# Shaping a nanobody against a pentapeptide repeat protein

The target is a pentapeptide repeat protein from Pseudanabaena, or possibly one domain of it. The binder, a 123-residue nanobody, sits against loops near the C-terminal end of this sequence.

Target sequence: MDAKEFLQVYRAGRKVFSNIDLVGADLQAIDLHKIDFSHALMSKANFANSKLCRANLTGADLSYSNLNSADLHRANLRYANLKGADLRNADLRGADLRGANLSWANMQDALFEGAQMTNVNFYNAKK

Starting nanobody: EVQLVESGGGLVQAGGSLRLFCAASGFTVDDYMMAWLRQAPGKRREWVATILNESLIQYADSVKDRFTISRDNAKNTVSLQMNSLKPEDTAIYFCARAEELGYIDREETFDYWGQGTQVTVSS

Here is the predicted structure of the unmutated complex.
């Protein structure tokens, strides 16, 4: 499903997109709050300035994605792959990051207050 | 040239409080992932708390809501405020610095260590 088809279905009311393939999709500046993207394949996707607050991103592949200035407030990111992601200015306050991989991520100016970070990998991340 | 010197340990009764300090030299504490770990008699060293920046702080479950890690960049120190102390908190407490970022809650992430300060909690 490409980004255009996804948006049509999402805006028609579907909120559960477990295991969806959105690799490289351009989804910037979109309100996706509370969406279920559990185990979604979204490497290299562009979520810049998107609202993903309270989204379910459990086990999602967000490697090398653009999350610059994304709203991830209270998102569920348990076991998510954020390797190499651009998280500059992202809001991760209250997010559940337990078991997430943030290796090589750019976290400059990102907010983590209240986030759960047990077993999070920060290898070579930028702060 | 990297040095970490812990202080503020001592004997305290259960329910009491202590504040530990880690004075750093040879680097700026604001630039590095800093942690407190502890070693109780006969046990492996265990992770207690890590601070990377004001927004990125994590605690072990056993000390969560009782301990607060902080840093004072003007004094180049890291502190551990320990409240509601229990006999199980009795340990040598070590300040540690990672050379590079790694897992926030694992001993092997940390490369430089102080000599430790003893905290003894009596019932």
């Amino acid at each position: 499903m490409d980004a255009k088809e996804f948006l049509q279905v999402y805006r028609a009311g579907r909120k559960v997109f477990s295991n969806i393939d959105l690799v490289g999709a351009d989804l910037q500046a979109i309100d996706l709050h509370k969406i279920d993207f559990s185990h979604a394949l979204m490497s290299k996707a562009n979520f810049a300035n998107s609202k993903l607050c309270r989204a379910n991103l459990t086990g999602a592949d967000l490697s090398y994605s653009n999350l610059n200035s994304a709203d991830l407030h209270r998102a569920n990111l348990r076991y998510a792959n954020l390797k190499g992601a651009d998280l500059r200015n992202a809001d991760l306050r209250g997010a559940d990051l337990r078991g997430a991989n943030l290796s090589w991520a750019n976290m400059q100016d990102a907010l983590f207050e209240g986030a759960q970070m047990t077993n999070v990998n920060f290898y070579n991340a930028k702060k | 040239e990297v040095q970490l010197v812990e202080s503020g340990g001592g004997l305290v009764q259960a329910g009491g409080s202590l504040r530990l300090f880690c004075a750093a030299s040879g680097f700026t504490v604001d630039d590095y992932m800093m942690a407190w770990l502890r070693q109780a008699p006969g046990k492996r060293r265990e992770w207690v708390a890590t601070i990377l920046n004001e927004s990125l702080i994590q605690y072990a479950d056993s000390v969560k809501d009782r301990f607060t890690i902080s840093r004072d960049n003007a004094k180049n120190t890291v502190s551990l405020q320990m409240n509601s102390l229990k006999p199980e908190d009795t340990a040598i407490y070590f300040c540690a610095r990672a050379e590079e970022l790694g897992y926030i809650d694992r001993e092997e992430t940390f490369d430089y260590w102080g000599q430790g300060t003893q905290v003894t909690v009596s019932s």

Every structure and outcome here is computed, and none has been confirmed by experiment. Residues are numbered sequentially along each chain, not by an antibody scheme. Each design is made from, and compared with, the best one so far, called the parent sequence.

## Ser55Glu

The binder's Ser55, in CDR2, hydrogen bonds to the backbone of target Phe112. If Ser55Glu is engineered in, the target is predicted to find the nanobody a looser partner. No reliable pose emerges, but glutamate is longer and cannot donate a hydrogen bond as serine's hydroxyl does, which may explain the loss.

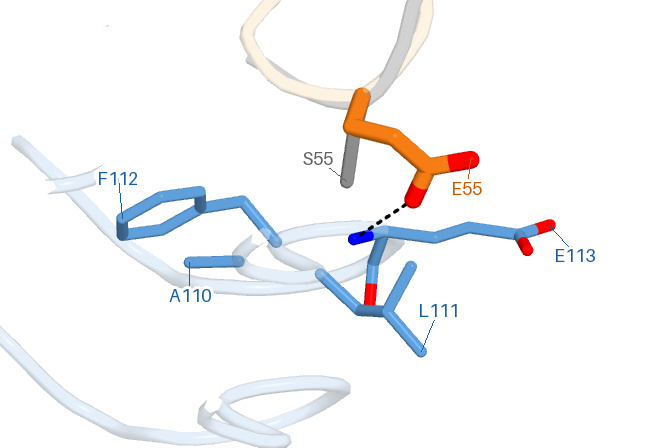
Ser55Glu, with the old side chain gray, the new one orange, and target Ala110, Leu111, Phe112 and Glu113 blue. Here and below, any dashes link polar atoms that lie close in one sampled model; only those that persist from model to model count as bonds in the text.

## Leu52Ile/Gln58Met/Ile104Val

In CDR2, Leu52 rests on target Lys127 and Gln58 on target Met117, while CDR3's Ile104 lies against target Phe122. With these changes in place, modelled engagement is worse than for the parent sequence. The binder's placement is uncertain, and no single change can be blamed.

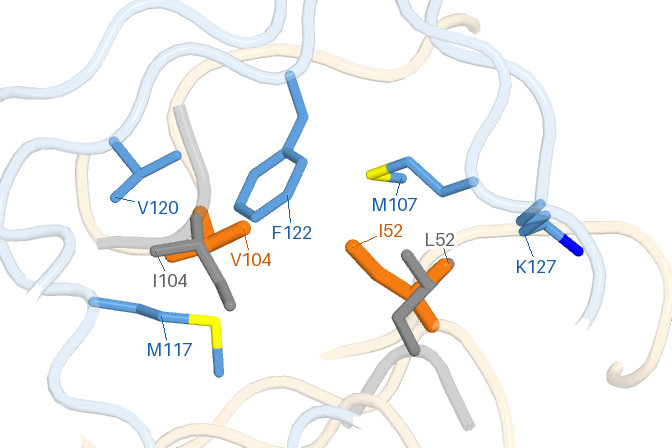
Ile104Val and Leu52Ile, with target Met107, Met117, Val120, Phe122 and Lys127.

## Leu56Val

Leu56 in CDR2 meets a hydrophobic patch formed by the target's Phe112, Met117 and Phe122. The Leu56Val variant is predicted to be a stronger binder, and it becomes the parent sequence.

Valine keeps those contacts. Elsewhere, binder Met33 now reaches target Phe122, and binder Ile104 forms a backbone hydrogen bond with target Val120. The shorter side chain may let its neighbors settle closer.

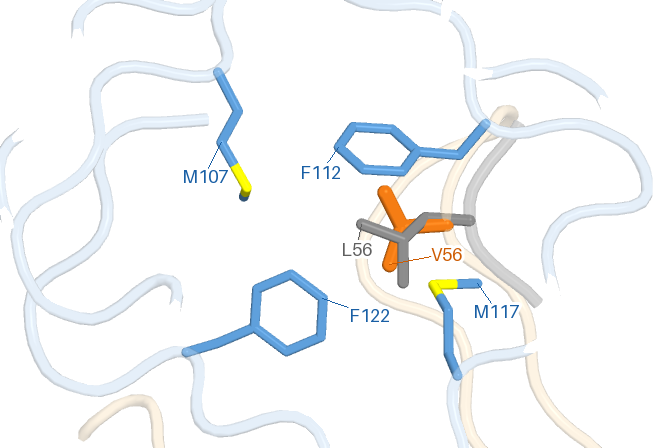
Leu56Val beside target Met107, Phe112, Met117 and Phe122.

## Leu52Ile/Val56Leu/Glu100Gln

Binder Leu52 now touches target Phe122 and Lys127, Val56 occupies the hydrophobic patch, and CDR3's Glu100 grazes target Tyr123. Bearing these changes, the nanobody is expected to bind with about the same strength, so the parent sequence stays.

Ile52 keeps the same partners, Leu56 adds target Met107, and Gln100 brushes target Tyr123 and Asn124, while binder Met33 loses Phe122. Gains and losses may cancel.

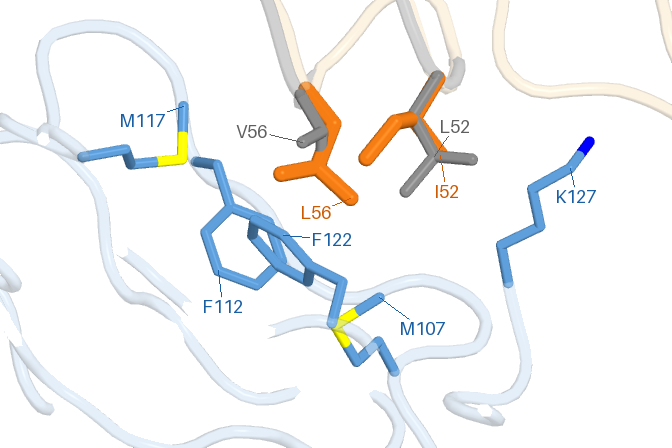
Val56Leu and Leu52Ile, with target Met107, Phe112, Met117, Phe122 and Lys127.

## Met33Asp

Met33, in CDR1, lies against target Phe122. With Met33Asp built in, the target is predicted to find a far looser partner. The model gives no dependable pose; a likely cause is the cost of burying a negative charge beside a nonpolar ring.

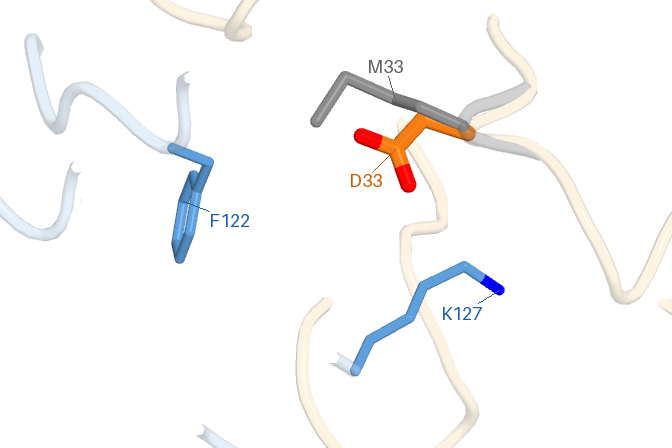
Met33Asp laid onto the earlier design's pose, with target Phe122 and Lys127.

## Asp105Glu

Asp105 in CDR3 hydrogen bonds to the backbone of target Asn119. With Asp105Glu in place, computed engagement is worse, and the new contacts are uncertain. The charge is unchanged, so the extra length may fit poorly in this version of the loop.

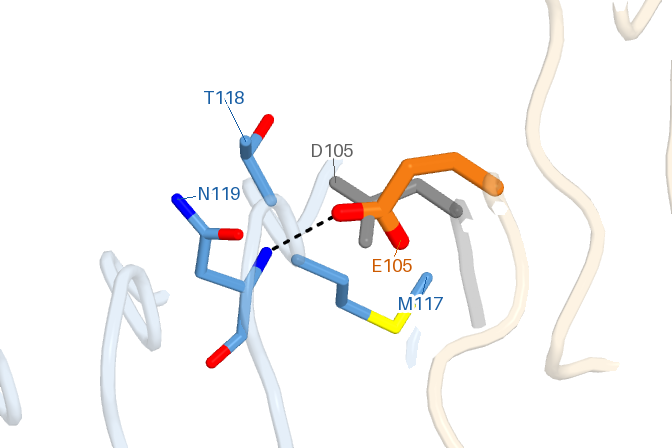
Asp105Glu near target Met117, Thr118 and Asn119.

## Glu100Gln/Leu101Gly/Asp105Glu

Within CDR3, Glu100 skims target Tyr123, Leu101 leans on target Phe122 and Ala125, and Asp105 bonds to the target's Asn119 backbone. This variant is a stronger binder in the prediction, and all three changes carry forward.

Gln100 hydrogen bonds to target Tyr123, pairs backbones with Asn124 and rests against both. Gly101 makes only light contact, Glu105 keeps the Asn119 bond, and binder Ile104 loses its bond to target Val120. Glycine may free the loop to seat glutamine and accommodate the glutamate that hurt on its own, but the credit belongs to the combination.

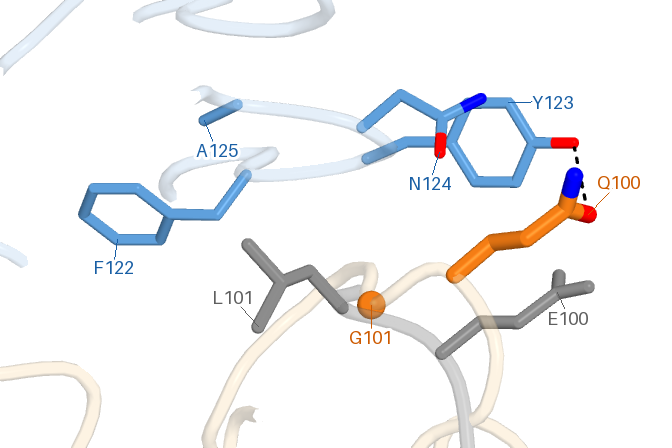
Glu100Gln and Leu101Gly, with target Phe122, Tyr123, Asn124 and Ala125.

## Gln100Tyr/Glu105Ser

Binder Gln100 holds target Tyr123 and Asn124, and Glu105 holds the backbone of target Asn119. Bearing both changes, the nanobody is predicted to bind far less strongly, and it cannot be placed with confidence. A bulky ring and a short serine could each disrupt the loop's hydrogen bonds.

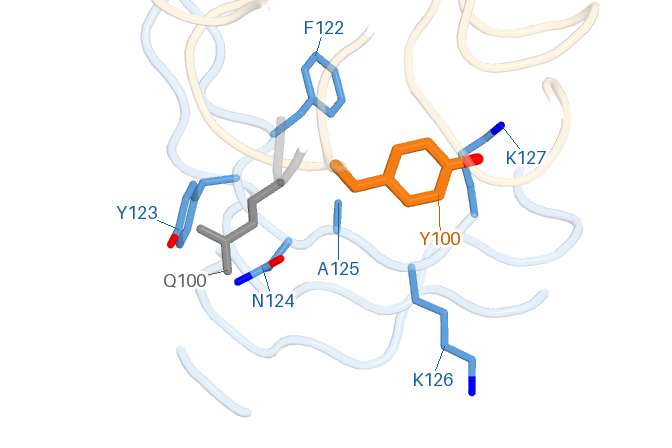
Gln100Tyr laid onto the earlier design's pose, with target Phe122 through Lys127.

## Val56Leu/Gly101Leu/Glu105Asp

These changes restore starting residues where Val56 meets the hydrophobic patch, Gly101 grazes target Phe122 and Tyr123, and Glu105 bonds to target Asn119. If they are introduced together, the target is expected to find a far looser partner.

Leu56 adds target Met107, Leu101 regains target Phe122 and Ala125, and binder Ser55 gains a backbone bond with target Glu113. However, Asp105 makes only glancing contact, Gln100 loses its Tyr123 hydrogen bond, and binder Leu52 and Ser55 no longer press on target Phe122 and Phe112, respectively. Added bulk may displace more useful interactions.

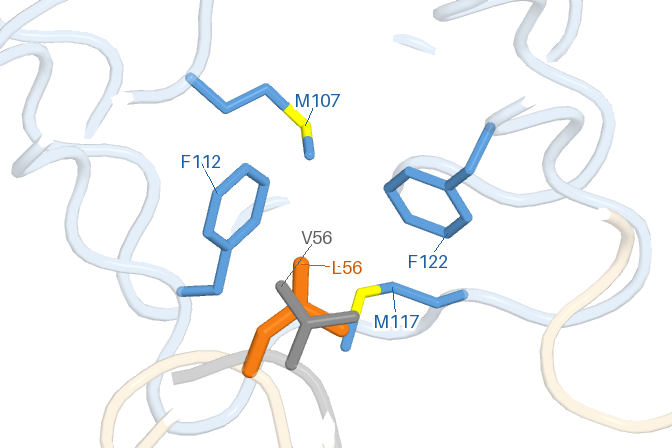
Val56Leu among target Met107, Phe112, Met117 and Phe122.

## Asp30Leu/Tyr103Arg

The backbone of CDR1's Asp30 hydrogen bonds to target Lys127, and CDR3's Tyr103 lies across target Asn119, Val120 and Asn121. With both replaced, predicted engagement is far worse.

Leu30 hardly reaches Lys127. Arg103 bonds to the Asn119 backbone and touches both asparagines, but gives up Val120. Losing an acid near lysine, losing the aromatic ring, or both could be responsible.

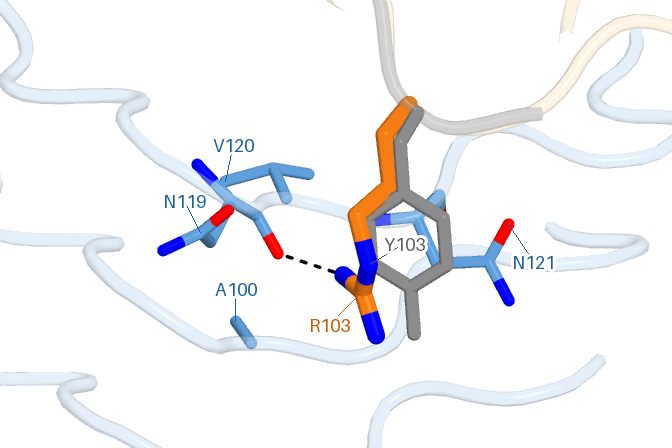
Tyr103Arg with target Ala100, Asn119, Val120 and Asn121.

## Tyr103Leu

This design changes only the binder's Tyr103, which covers target Asn119 through Asn121. Tyr103Leu is modelled as a far weaker binder, with no trustworthy pose. Hydrophobicity alone seems insufficient here: tyrosine's flat ring, and perhaps its hydroxyl, probably suits this stretch better.

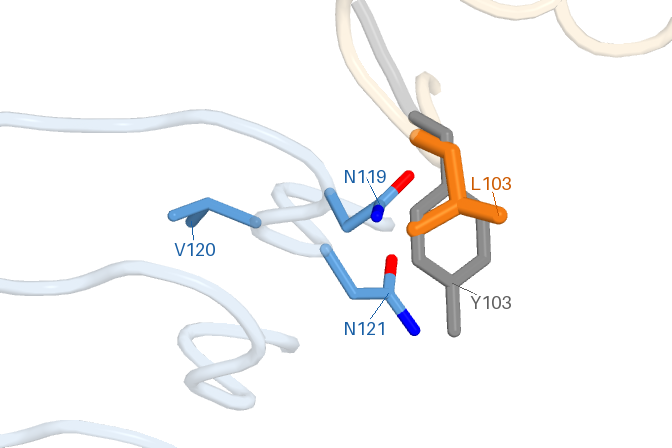
Tyr103Leu beside target Asn119, Val120 and Asn121.

## Gly101Trp

Gly101 in CDR3 only brushes target Phe122 and Tyr123. Bearing Gly101Trp, the nanobody is expected to bind far less strongly. Its contacts are unresolved, but the result fits the idea that this position needs little bulk or a flexible backbone.

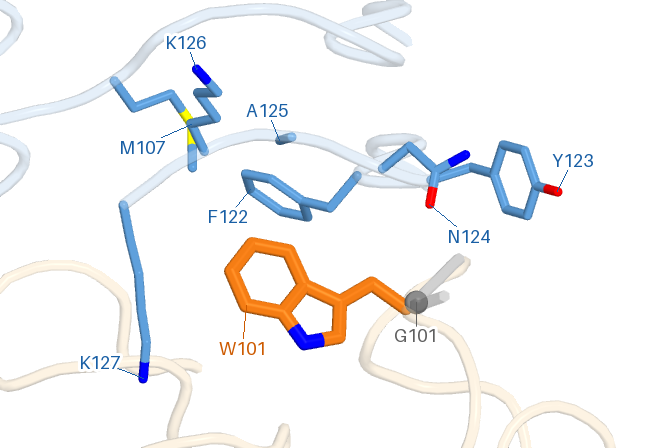
Gly101Trp with target Met107 and Phe122 through Lys127.

## Asp30Glu/Asp31Glu/Ser55Tyr

In CDR1, Asp30 bonds through its backbone to target Lys127, which Asp31 skims. Binder Ser55 nestles against target Phe112 and hydrogen bonds to its backbone and to target Glu113. If these changes are made, the target is predicted to find a looser partner.

Glu30 has no lasting contact, Glu31 still skims Lys127, and Tyr55 rests on Glu113 without serine's hydrogen bonds. Lost bonds in either loop could account for the drop.

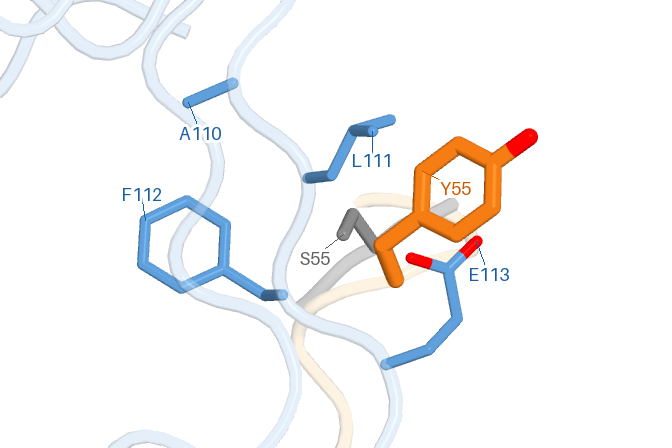
Ser55Tyr near target Ala110, Leu111, Phe112 and Glu113.

## Gln58Met/Ile104Leu

CDR2's Gln58 sits on target Met117, and CDR3's Ile104 on target Phe122. With both changes in place, computed engagement is far better, and this design becomes the parent sequence.

Met58 touches target Met117 and Thr118, while Leu104 spans Met117 and Phe122. Together they plausibly enclose Met117 in a more complete nonpolar shell. Neither is tested alone, and Gln58Met also appears in the earlier, lower-ranked Leu52Ile/Gln58Met/Ile104Val, so the pair shares the credit.

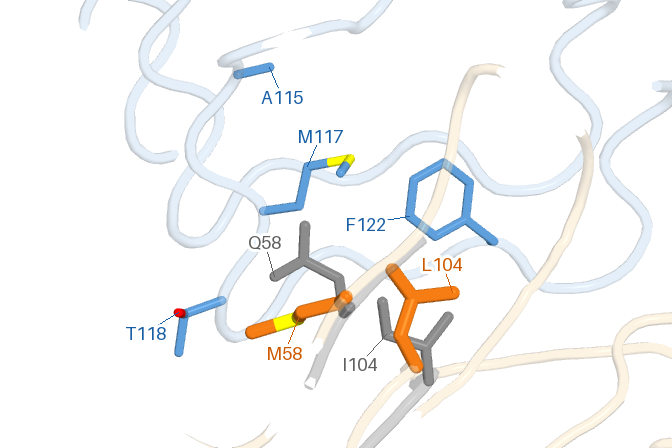
Ile104Leu and Gln58Met, with target Ala115, Met117, Thr118 and Phe122.

## Ser55Ile

Binder Ser55 still lies against target Phe112, bonding to its backbone and to target Glu113. As a variant of the parent sequence, Ser55Ile is a weaker predicted binder.

Isoleucine touches Phe112 but makes neither bond, and binder Leu104 loses target Met117. Together with the glutamate and tyrosine designs, this suggests that the position favors a small hydroxyl side chain.

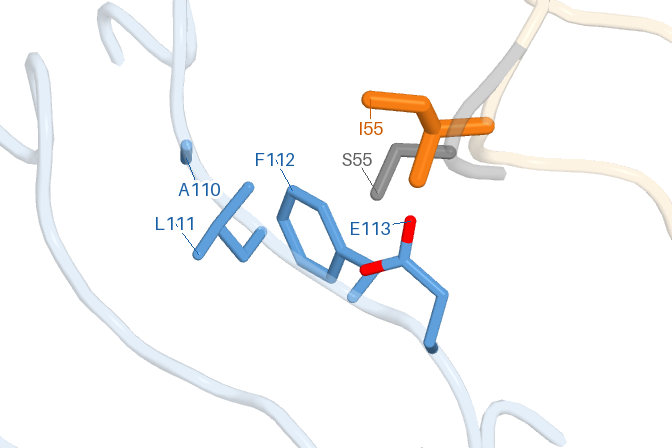
Ser55Ile beside target Ala110, Leu111, Phe112 and Glu113.

## Gly102Pro/Arg106Leu

In CDR3, Gly102 pairs backbones with target Phe122, and Arg106 hydrogen bonds to target Asn119. Bearing these changes, the nanobody is modelled to bind far less strongly, with no clear pose. Proline restricts the backbone and lacks an amide hydrogen, and leucine's side chain cannot hydrogen bond, so either could do the damage.

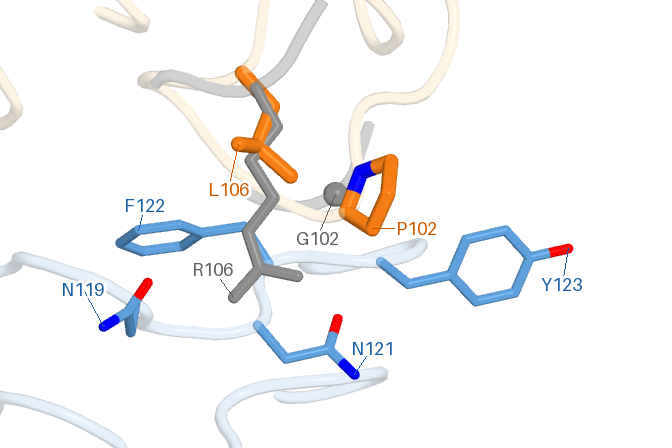
Gly102Pro and Arg106Leu, with target Asn119, Asn121, Phe122 and Tyr123.

## Gln100Asn

Binder Gln100 rests on target Tyr123 and Asn124 and hydrogen bonds to both. If Gln100Asn is engineered in, the target is expected to find an essentially unchanged partner, and the parent sequence stays.

Asparagine keeps the Tyr123 contact and the Asn124 backbone pairing. It lacks the hydrogen bond to Tyr123, which therefore seems dispensable.

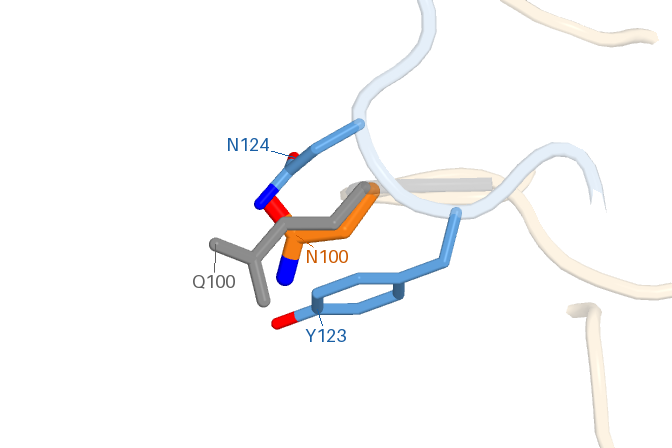
Gln100Asn next to target Tyr123 and Asn124.

## Leu56Val/Gln58Met/Glu100Gln/Leu101Gly/Ile104Leu/Asp105Glu

The best design overall carries these six changes. It is predicted to bind far better than the starting nanobody, and its interface is modelled with confidence.

Final nanobody: EVQLVESGGGLVQAGGSLRLFCAASGFTVDDYMMAWLRQAPGKRREWVATILNESVIMYADSVKDRFTISRDNAKNTVSLQMNSLKPEDTAIYFCARAEQGGYLEREETFDYWGQGTQVTVSS

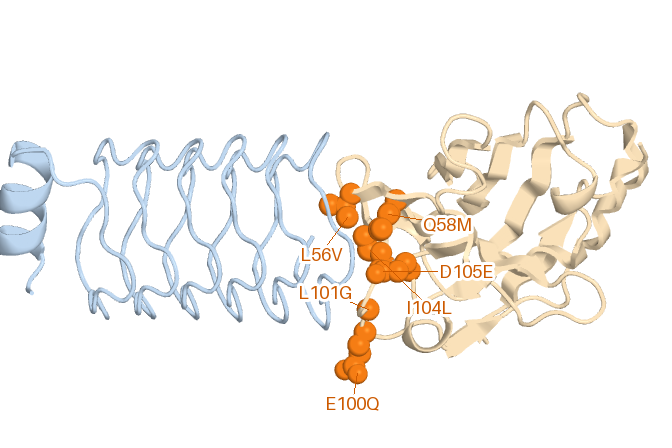
The whole final complex, with the target pale blue, the binder pale orange, and side chains that differ from the start as orange spheres.

## What this target wants

The predictions favor well-fitted nonpolar side chains over the target's Phe112, Met117 and Phe122. The binder supplies Leu52, a compact Val56, and the pair Met58 and Leu104. Fit appears to matter more than size, since trimming position 56 helps. At the edge of this patch, binder Ser55 offers a small hydroxyl to target Phe112 and Glu113.

Along the target's Asn119 to Asn124 stretch, they favor a CDR3 that lies close enough to bond with the backbone. That means an amide, glutamine or asparagine, at binder position 100, glycines at 101 and 102, and tyrosine at 103. Binder Glu105 and Arg106 hydrogen bond to target Asn119, although the preferred acid at 105 seems to depend on the surrounding loop. In CDR1, the backbones of Asp30 and Tyr32 hold target Lys127.

The predictions disfavor a negative charge at binder position 33, larger residues at 55, bulk at 101 and loss of the ring at 103. Tyrosine at 100, proline at 102 and leucine at 106 also deserve caution, though each is tried only alongside another change.